Q: The site mixes an exposed hydrophobic side chain with acidic and basic residues, so a binder has to cover a greasy spot while satisfying the charges around it. The target is an Nmd3 N-terminal domain-containing protein from a Candidatus Heimdallarchaeota archaeon, and the binder is a nanobody.

Target: MIMSISKKGDKVKLSIHICDICASERQMKFDIFRLKRTRVRGKNPCAICNAPTNWAYTGIADSETEAEQIKEKLT

Starting nanobody: QVQLQESGGGLVQAGGSLRLSCAASGNTDNINFDGWYRQAPGKEREFVAGIDSDGDTDYADSVKGRFTISRDNAKNTVYLQMNSLKPEDTAVYYCAVNVRDSDESRGGRAYWGQGTQVTVSS

Predicted structure:
Amino acid sequence: MIMSISKKGDKVKLSIHICDICASERQMKFDIFRLKRTRVRGKNPCAICNAPTNWAYTGIADSETEAEQIKEKLT
Amino acid sequence: QVQLQESGGGLVQAGGSLRLSCAASGNTDNINFDGWYRQAPGKEREFVAGIDSDGDTDYADSVKGRFTISRDNAKNTVYLQMNSLKPEDTAVYYCAVNVRDSDESRGGRAYWGQGTQVTVSS
């Protein structure tokens, strides 16, 4: 799964698979959106460059609309 | 800050081999990923091969079985052995590294080499 959005109470959990190179190039955006680098099992295609990655960037959004907007701004 | 020095590119006949090198210098203590990418004229840059700090390797489907990435930690150098080269492998090859931030929840910083031309003639 390259990217997932799911409900968590009143809020929405966002998780995006992004490789270290693409993440490094976008570090300021991750800080602004309060996304954290998390190691995940298995390799998944990077949402940006398609390179295999064990990393996901995760956080909580106030709505599905906000989560989708964050996803679009990162990719 | 990290500087990357690429070498090993050139002109080779189809079916031939080349070995690319990427030597890292500067503050190399926190490199957690080394990768090779390539860009042909008029195309987007694409991932070719990568190796992480645990030694795990990954390859693009188009190069699996023909290319091998390896790292010599003593020399801070990453290699790409390219065998059975095809004209469609012609591109500028770039190495890139991710340097981890002291805050491991952050993505870190990317550094890129200048690129080295690989040309495969029929």

How do they meet?

A: Every structure and binding outcome here comes from prediction, not from measurement. Numbering runs sequentially along each chain, without an antibody scheme.

The binder's Phe33, Tyr37 and Trp112 surround Ile21 on a target helix, while its Arg45 and Trp112 engage Glu25. CDR3 reaches the target's Asp20, Ser24, Gln27, Asp31 and Arg37. The binder's Phe47 rests on Ala51 and Pro52, and its Asp58 pairs with Lys43. This is the first parent, meaning the best design so far.

Q: How does E104M+G108D in CDR3 affect predicted affinity?

A: It falls sharply. In the parent, Glu104 grazes the target's Arg37, and Gly108 hydrogen-bonds through its backbone to the target's Gln27. The variant has no reliable pose. Aspartate may crowd a spot suited to glycine, but the edits cannot be separated.

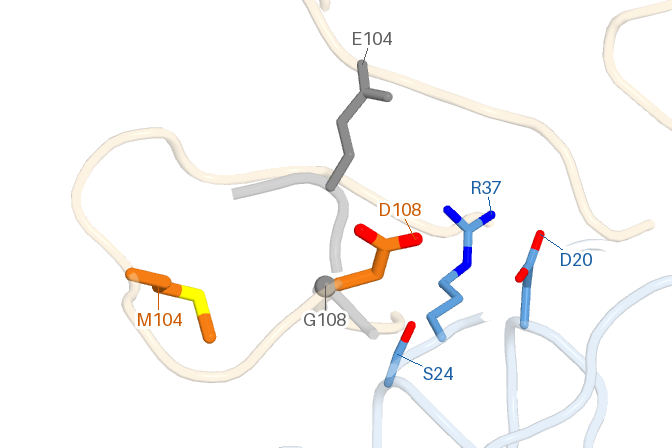
E104M+G108D on the parent's pose near the target's Asp20, Ser24 and Arg37, with old side chains gray, new ones orange and target residues blue. In every panel, a dashed line is a polar contact in that particular model; the description keeps to bonds found in a majority of the models.

Q: Tighter or looser predicted binding after E104S+G107L?

A: Looser, in the model. The backbone of the binder's Gly107 originally bonds to the target's Ser24 and Gln27. Leucine could hinder that close approach, while serine removes a charge near the target's Arg37. With no dependable pose, both explanations are inferences.

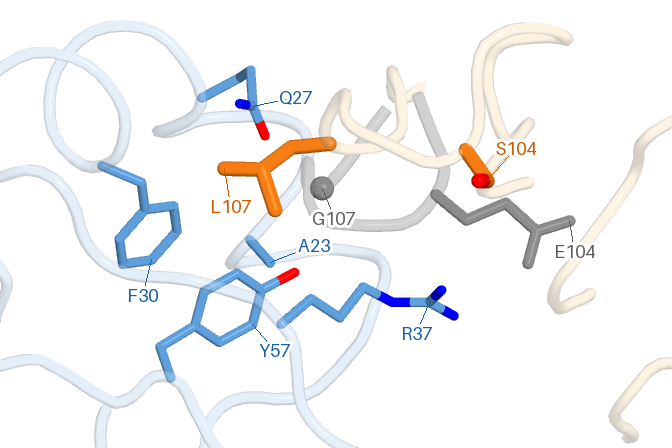
E104S+G107L on the parent's pose, near the target's Ala23, Gln27, Phe30, Arg37 and Tyr57.

Q: Does T57Y+R109K make the binder stick better in the model?

A: No, predicted binding is much worse. Thr57 in CDR2 has no lasting target contact, and Arg109 in CDR3 only brushes the target's Ser24. The model cannot place the variant with confidence, and those sparse contacts don't explain why.

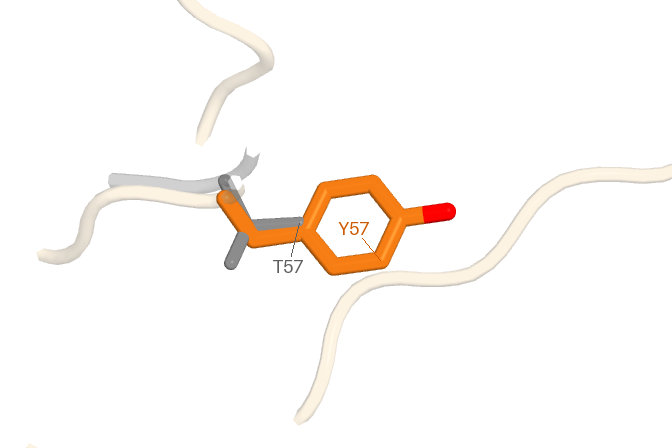
T57Y on the parent's pose, with no target residue close enough to draw.

Q: Is F33H+N98K likely to strengthen predicted binding?

A: No, it is expected to weaken it greatly. Phe33 in CDR1 covers the target's Ile21, and Asn98 in CDR3 hydrogen-bonds to the target's Ser24 and Asp20 backbone. No convincing pose remains. A more polar ring and a new charge may both sit badly by this hydrophobic patch.

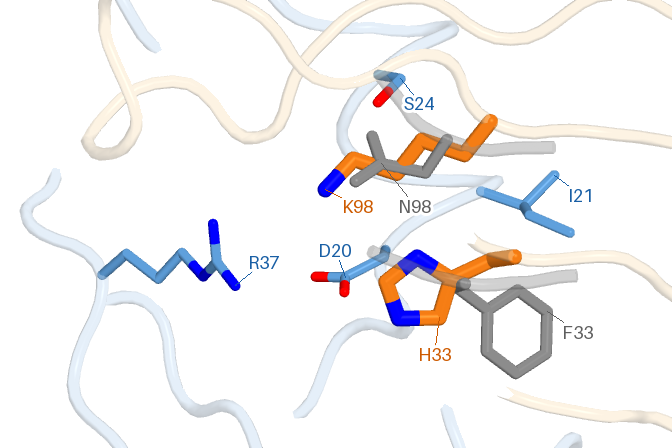
F33H+N98K with the target's Asp20, Ile21, Ser24 and Arg37.

Q: Does V97F+R109N weaken the predicted interaction?

A: Yes, a large loss is predicted, with no settled pose. These CDR3 residues originally just skim the target, Val97 at Ile21 and Arg109 at Ser24. Phenylalanine might be too bulky at the loop's base, though the contacts don't establish that.

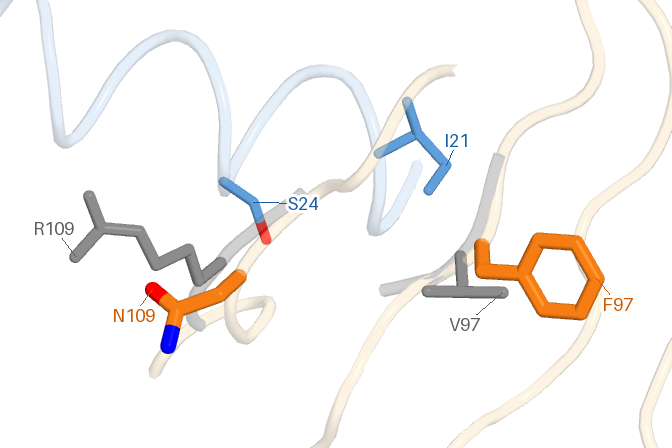
V97F+R109N with the target's Ile21 and Ser24.

Q: What is the computed effect of D103Y+E104Y?

A: Predicted affinity drops steeply. The binder's Asp103 holds no steady contact, and Glu104 is only marginally near the target's Arg37. Exchanging both acids for rings could alter the loop's shape or its attraction to that basic region, but there is no trustworthy pose to check.

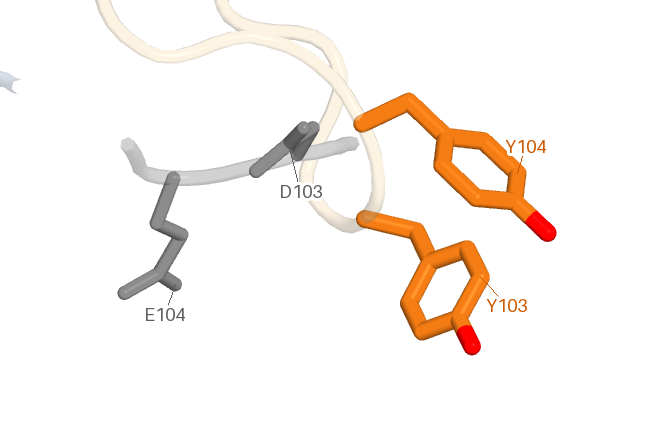
D103Y+E104Y on the parent's pose, with no target residue close enough to draw.

Q: With D54W+N98K, is the modelled binding tighter or looser?

A: Much looser, by prediction, and the pose is uncertain. Asp54 in CDR2 gives up only a glancing contact with the target's Arg39. Lysine again replaces Asn98 and its hydrogen bonds to the target helix. That casts suspicion on Lys98, although it never appears alone.

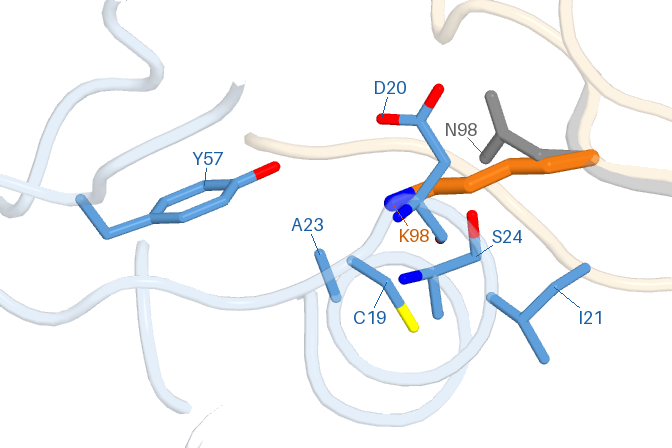
N98K on the parent's pose, among the target's Cys19, Asp20, Ile21, Ala23, Ser24 and Tyr57.

Q: Would N98I+S105T be expected to help the binder hold on?

A: Yes, predicted binding improves greatly, and this becomes the parent. Ile98 trades asparagine's hydrogen bonds for packing against the target's Ile21 as well as Asp20. Where Ser105 merely grazed the target's Leu35, Thr105 lies against Lys36 and bonds backbone to backbone with Arg37.

The binder's Glu104 also gains a backbone bond to Arg37, and its Asp56 pairs with Lys43, while Gly107 lets go of Ser24. Isoleucine plausibly buries the greasy patch better, and branched threonine may favor an extended backbone beside the target strand. Neither edit can take sole credit.

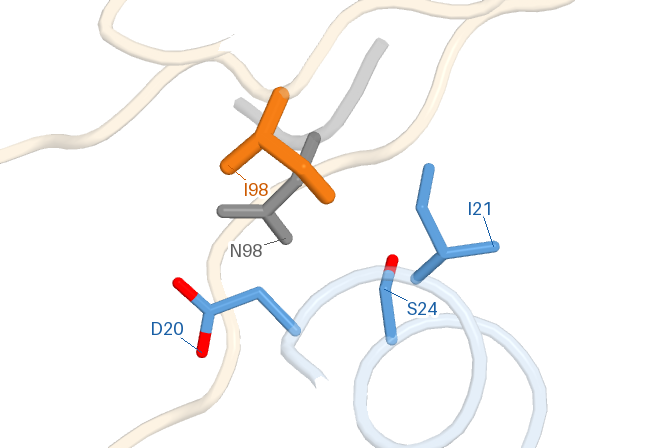
N98I with the target's Asp20, Ile21 and Ser24.

Q: Should E104Y+T105S be expected to strengthen binding?

A: No, it is predicted to weaken it a great deal. The parent's Glu104 has a salt bridge and a backbone bond to the target's Arg37, whereas Tyr104 and Ser105 hardly reach that residue. The binder's Asp52 replaces Asp56 at the target's Lys43, and Gly107 loses Gln27. CDR3 seems to lose its grip on the strand even with Ile98 present.

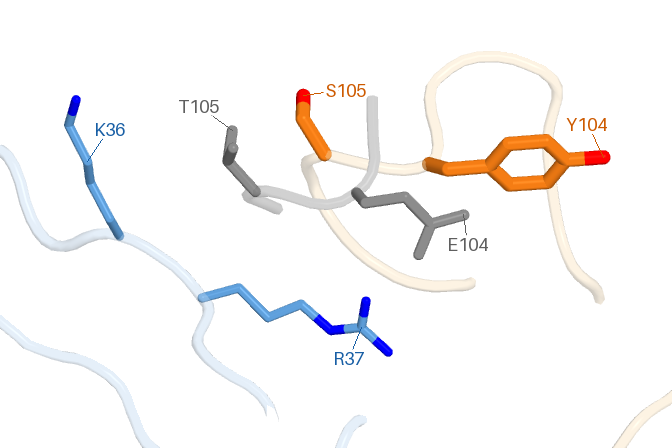
E104Y+T105S with the target's Lys36 and Arg37.

Q: Is the modelled interaction weakened by I98F+R106D?

A: Yes, the predicted loss is large. Phe98 still sits against the target's Asp20 and Ile21. The binder's Arg106 lay along Gln27 and paired with Asp31, but Asp106 instead pairs with the target's Arg37 and touches Trp55. The binder's Tyr37 and Phe47 pick up the target's Cys49, while its Arg100 leaves Arg37. This suggests a shifted pose whose new contacts don't repay the losses.

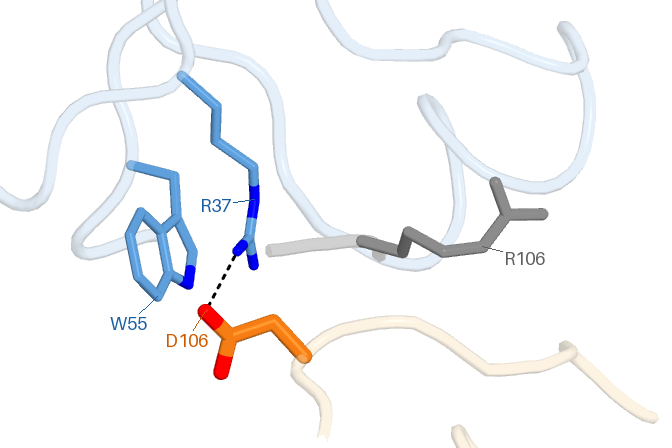
R106D with the target's Arg37 and Trp55, the parent laid onto the new pose.

Q: What does I98N+E104Y do to computed affinity?

A: It decreases heavily in the prediction. Asn98 recovers its bond to the target's Ser24 but gives up packing on Ile21. Tyr104 keeps the backbone bond to the target's Arg37 and cannot form the salt bridge. New backbone bonds from CDR3 to Ser24 apparently don't compensate, nor does keeping Thr105.

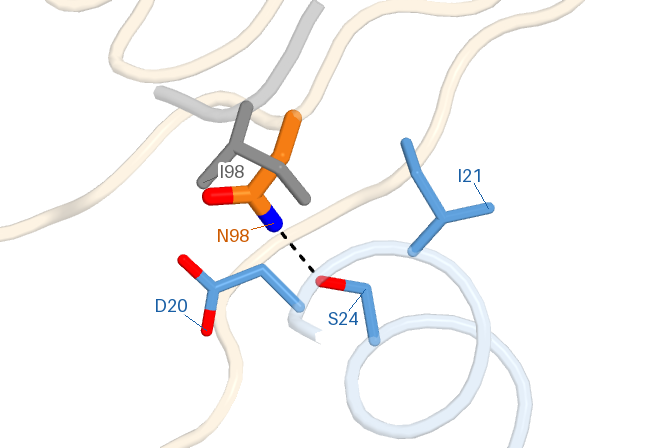
I98N with the target's Asp20, Ile21 and Ser24.

Q: Does E104Q+G107F tighten or loosen the predicted complex?

A: It is predicted to loosen it greatly. Neutral Gln104 no longer holds the target's Arg37. Phe107 swaps glycine's backbone bond for packing against the target's Ala23, Gln27, Phe30 and Tyr57, while the binder's Thr105 loses its bond to Arg37. The ring may find new surface at the price of displacing the loop.

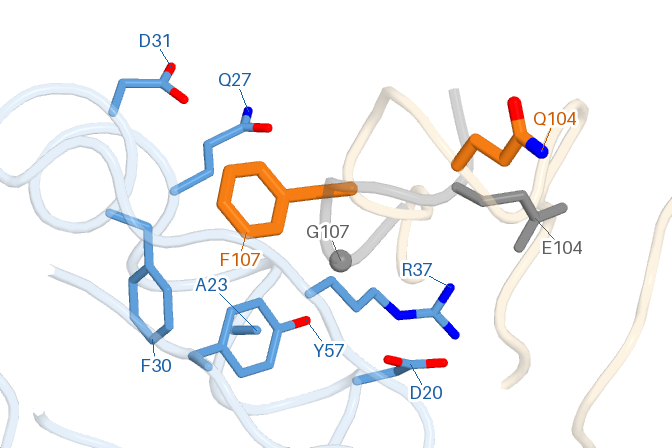
E104Q+G107F with the target's Asp20, Ala23, Gln27, Phe30, Asp31, Arg37 and Tyr57.

Q: Does the model have the binder sticking better with N32S+D56E?

A: Yes, predicted binding improves, and both edits carry forward into a new parent. Position 32 in CDR1 makes no steady contact as either residue. In CDR2, Asp56's salt bridge to the target's Lys43 fades to a faint contact with Glu56. The contacts don't explain the gain, though that bridge appears dispensable.

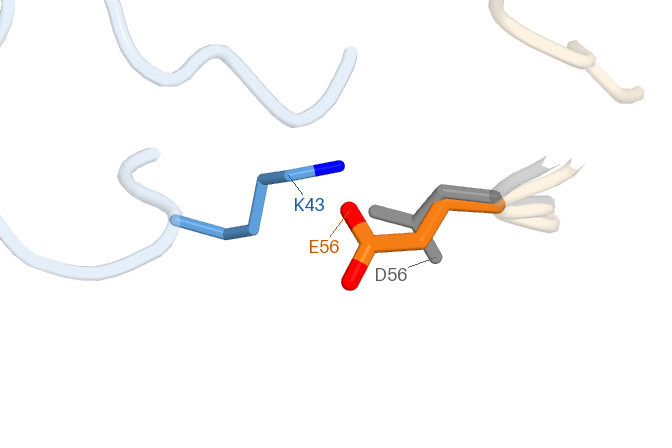
D56E with the target's Lys43.

Q: Is E104P+T105S predicted to strengthen binding?

A: No, it is expected to weaken it. Both binder positions keep their backbone bonds to the target's Arg37, and Ser105 still rests on Lys36. However, proline cannot make the salt bridge, the binder's Arg100 comes off Arg37, and its Gly108 loses a backbone bond to Ser24. Pairing with the strand seems insufficient by itself.

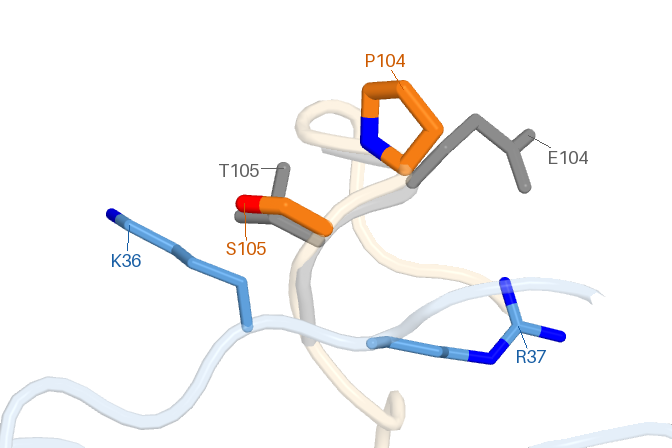
E104P+T105S with the target's Lys36 and Arg37.

Q: Does T105N+G107I weaken binding in the prediction?

A: Yes, the computed interaction weakens. Asn105 loses threonine's hold on the target's Lys36 and Arg37. Ile107 presses against the target's Ala23, Ser24 and Gln27 without glycine's backbone bond, and the binder's Arg106 loses Gln27 and Asp31. Added bulk at 107 again coincides with lost contacts next door.

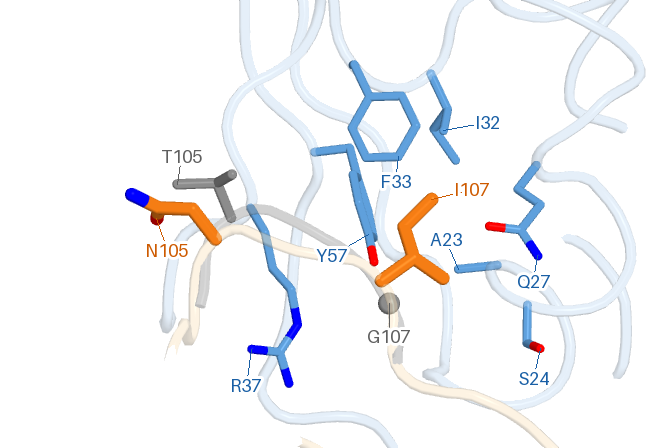
T105N+G107I with the target's Ala23, Ser24, Gln27, Ile32, Phe33, Arg37 and Tyr57.

Q: How does predicted affinity respond to F33G+R109K?

A: It is computed to fall a long way. Gly33 has no ring to cover the target's Ile21. Lys109 skims Ser24 much as arginine did, although the binder's Gly108 loses its bond there. Uncovering Ile21 is the obvious suspect, but R109K also featured in an earlier large loss.

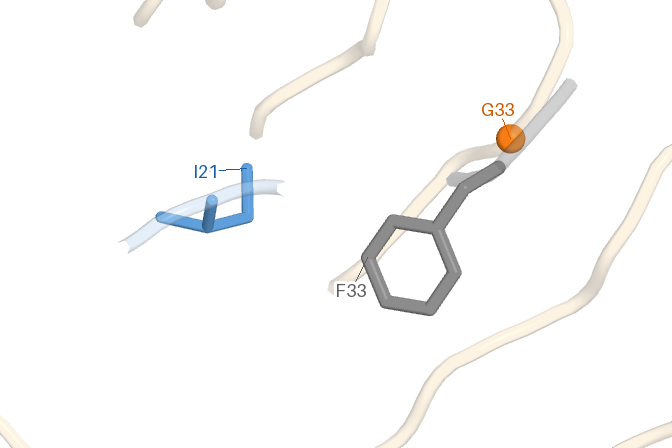
F33G with the target's Ile21.

Q: Tighter or looser in the model after V97S+I98V?

A: The prediction is looser. Ser97 loses valine's light touch on the target's Ile21, and the smaller Val98 still meets Asp20 and Ile21. The binder's Gly107 gains a backbone bond to the target's Tyr57, while Gly108 loses Ser24. Less hydrophobic bulk around Ile21 may be the cost.

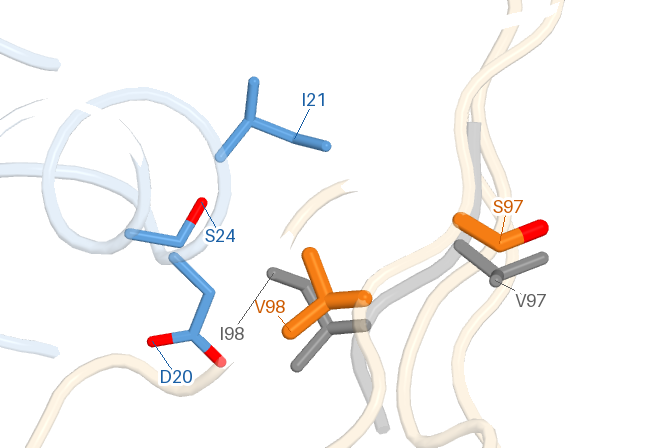
V97S+I98V with the target's Asp20, Ile21 and Ser24.

Q: Is E56F+A110L predicted to make the binder stick better?

A: No, predicted binding is far worse, with no credible pose. In the parent, Glu56 only grazes the target's Lys43, and Ala110 in CDR3 bonds through its backbone to the target's Ser24. Leucine could crowd the helix, and phenylalanine removes an acid near a lysine, so either may contribute.

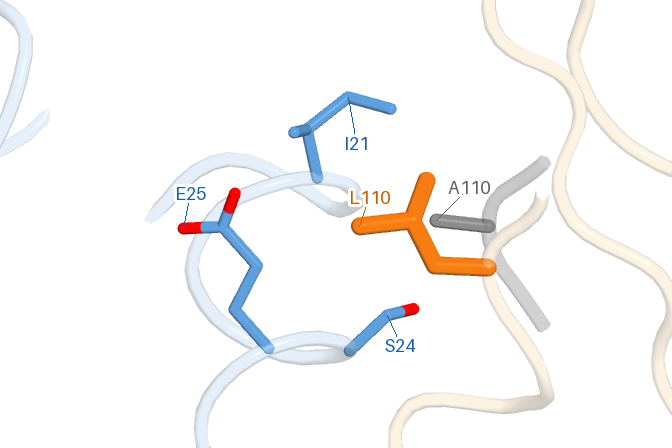
A110L with the target's Ile21, Ser24 and Glu25.

Q: Which design is best overall?

A: The one carrying N32S+D56E+N98I+S105T. Its predicted binding is far better than the start's, and its modelled interface is moderately confident.

Final nanobody: QVQLQESGGGLVQAGGSLRLSCAASGNTDNISFDGWYRQAPGKEREFVAGIDSDGETDYADSVKGRFTISRDNAKNTVYLQMNSLKPEDTAVYYCAVIVRDSDETRGGRAYWGQGTQVTVSS

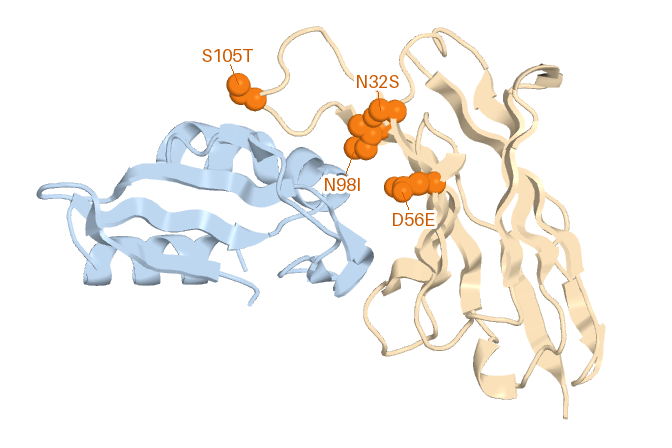
The whole final complex, with the target pale blue, the binder pale orange and side chains that differ from the start as orange spheres.

Q: What does this target want from a binder?

A: The predictions favor hydrophobic cover for the target's Ile21, supplied by the binder's Phe33, Tyr37, Trp112 and Ile98. Along the target's Lys36 and Arg37 strand, they favor glutamate at binder position 104 for a salt bridge and threonine at 105 for packing and backbone pairing. Small residues at 107, 108 and 110 appear to let the CDR3 backbone reach the target's Ser24 and Gln27.

The best design also matches charges, binder to target: Arg45 with Glu25, Asp58 with Lys43, Arg100 with Asp20 and Arg106 with Asp31. Its Phe47 rests on the target's Ala51 and Pro52.

The predictions disfavor bulk at binder positions 107, 108 and 110, losing the phenylalanine at 33 or the acid at 104, lysine at 98 and charge reversal at 106. Since all edits come in pairs, each single-position preference remains an inference.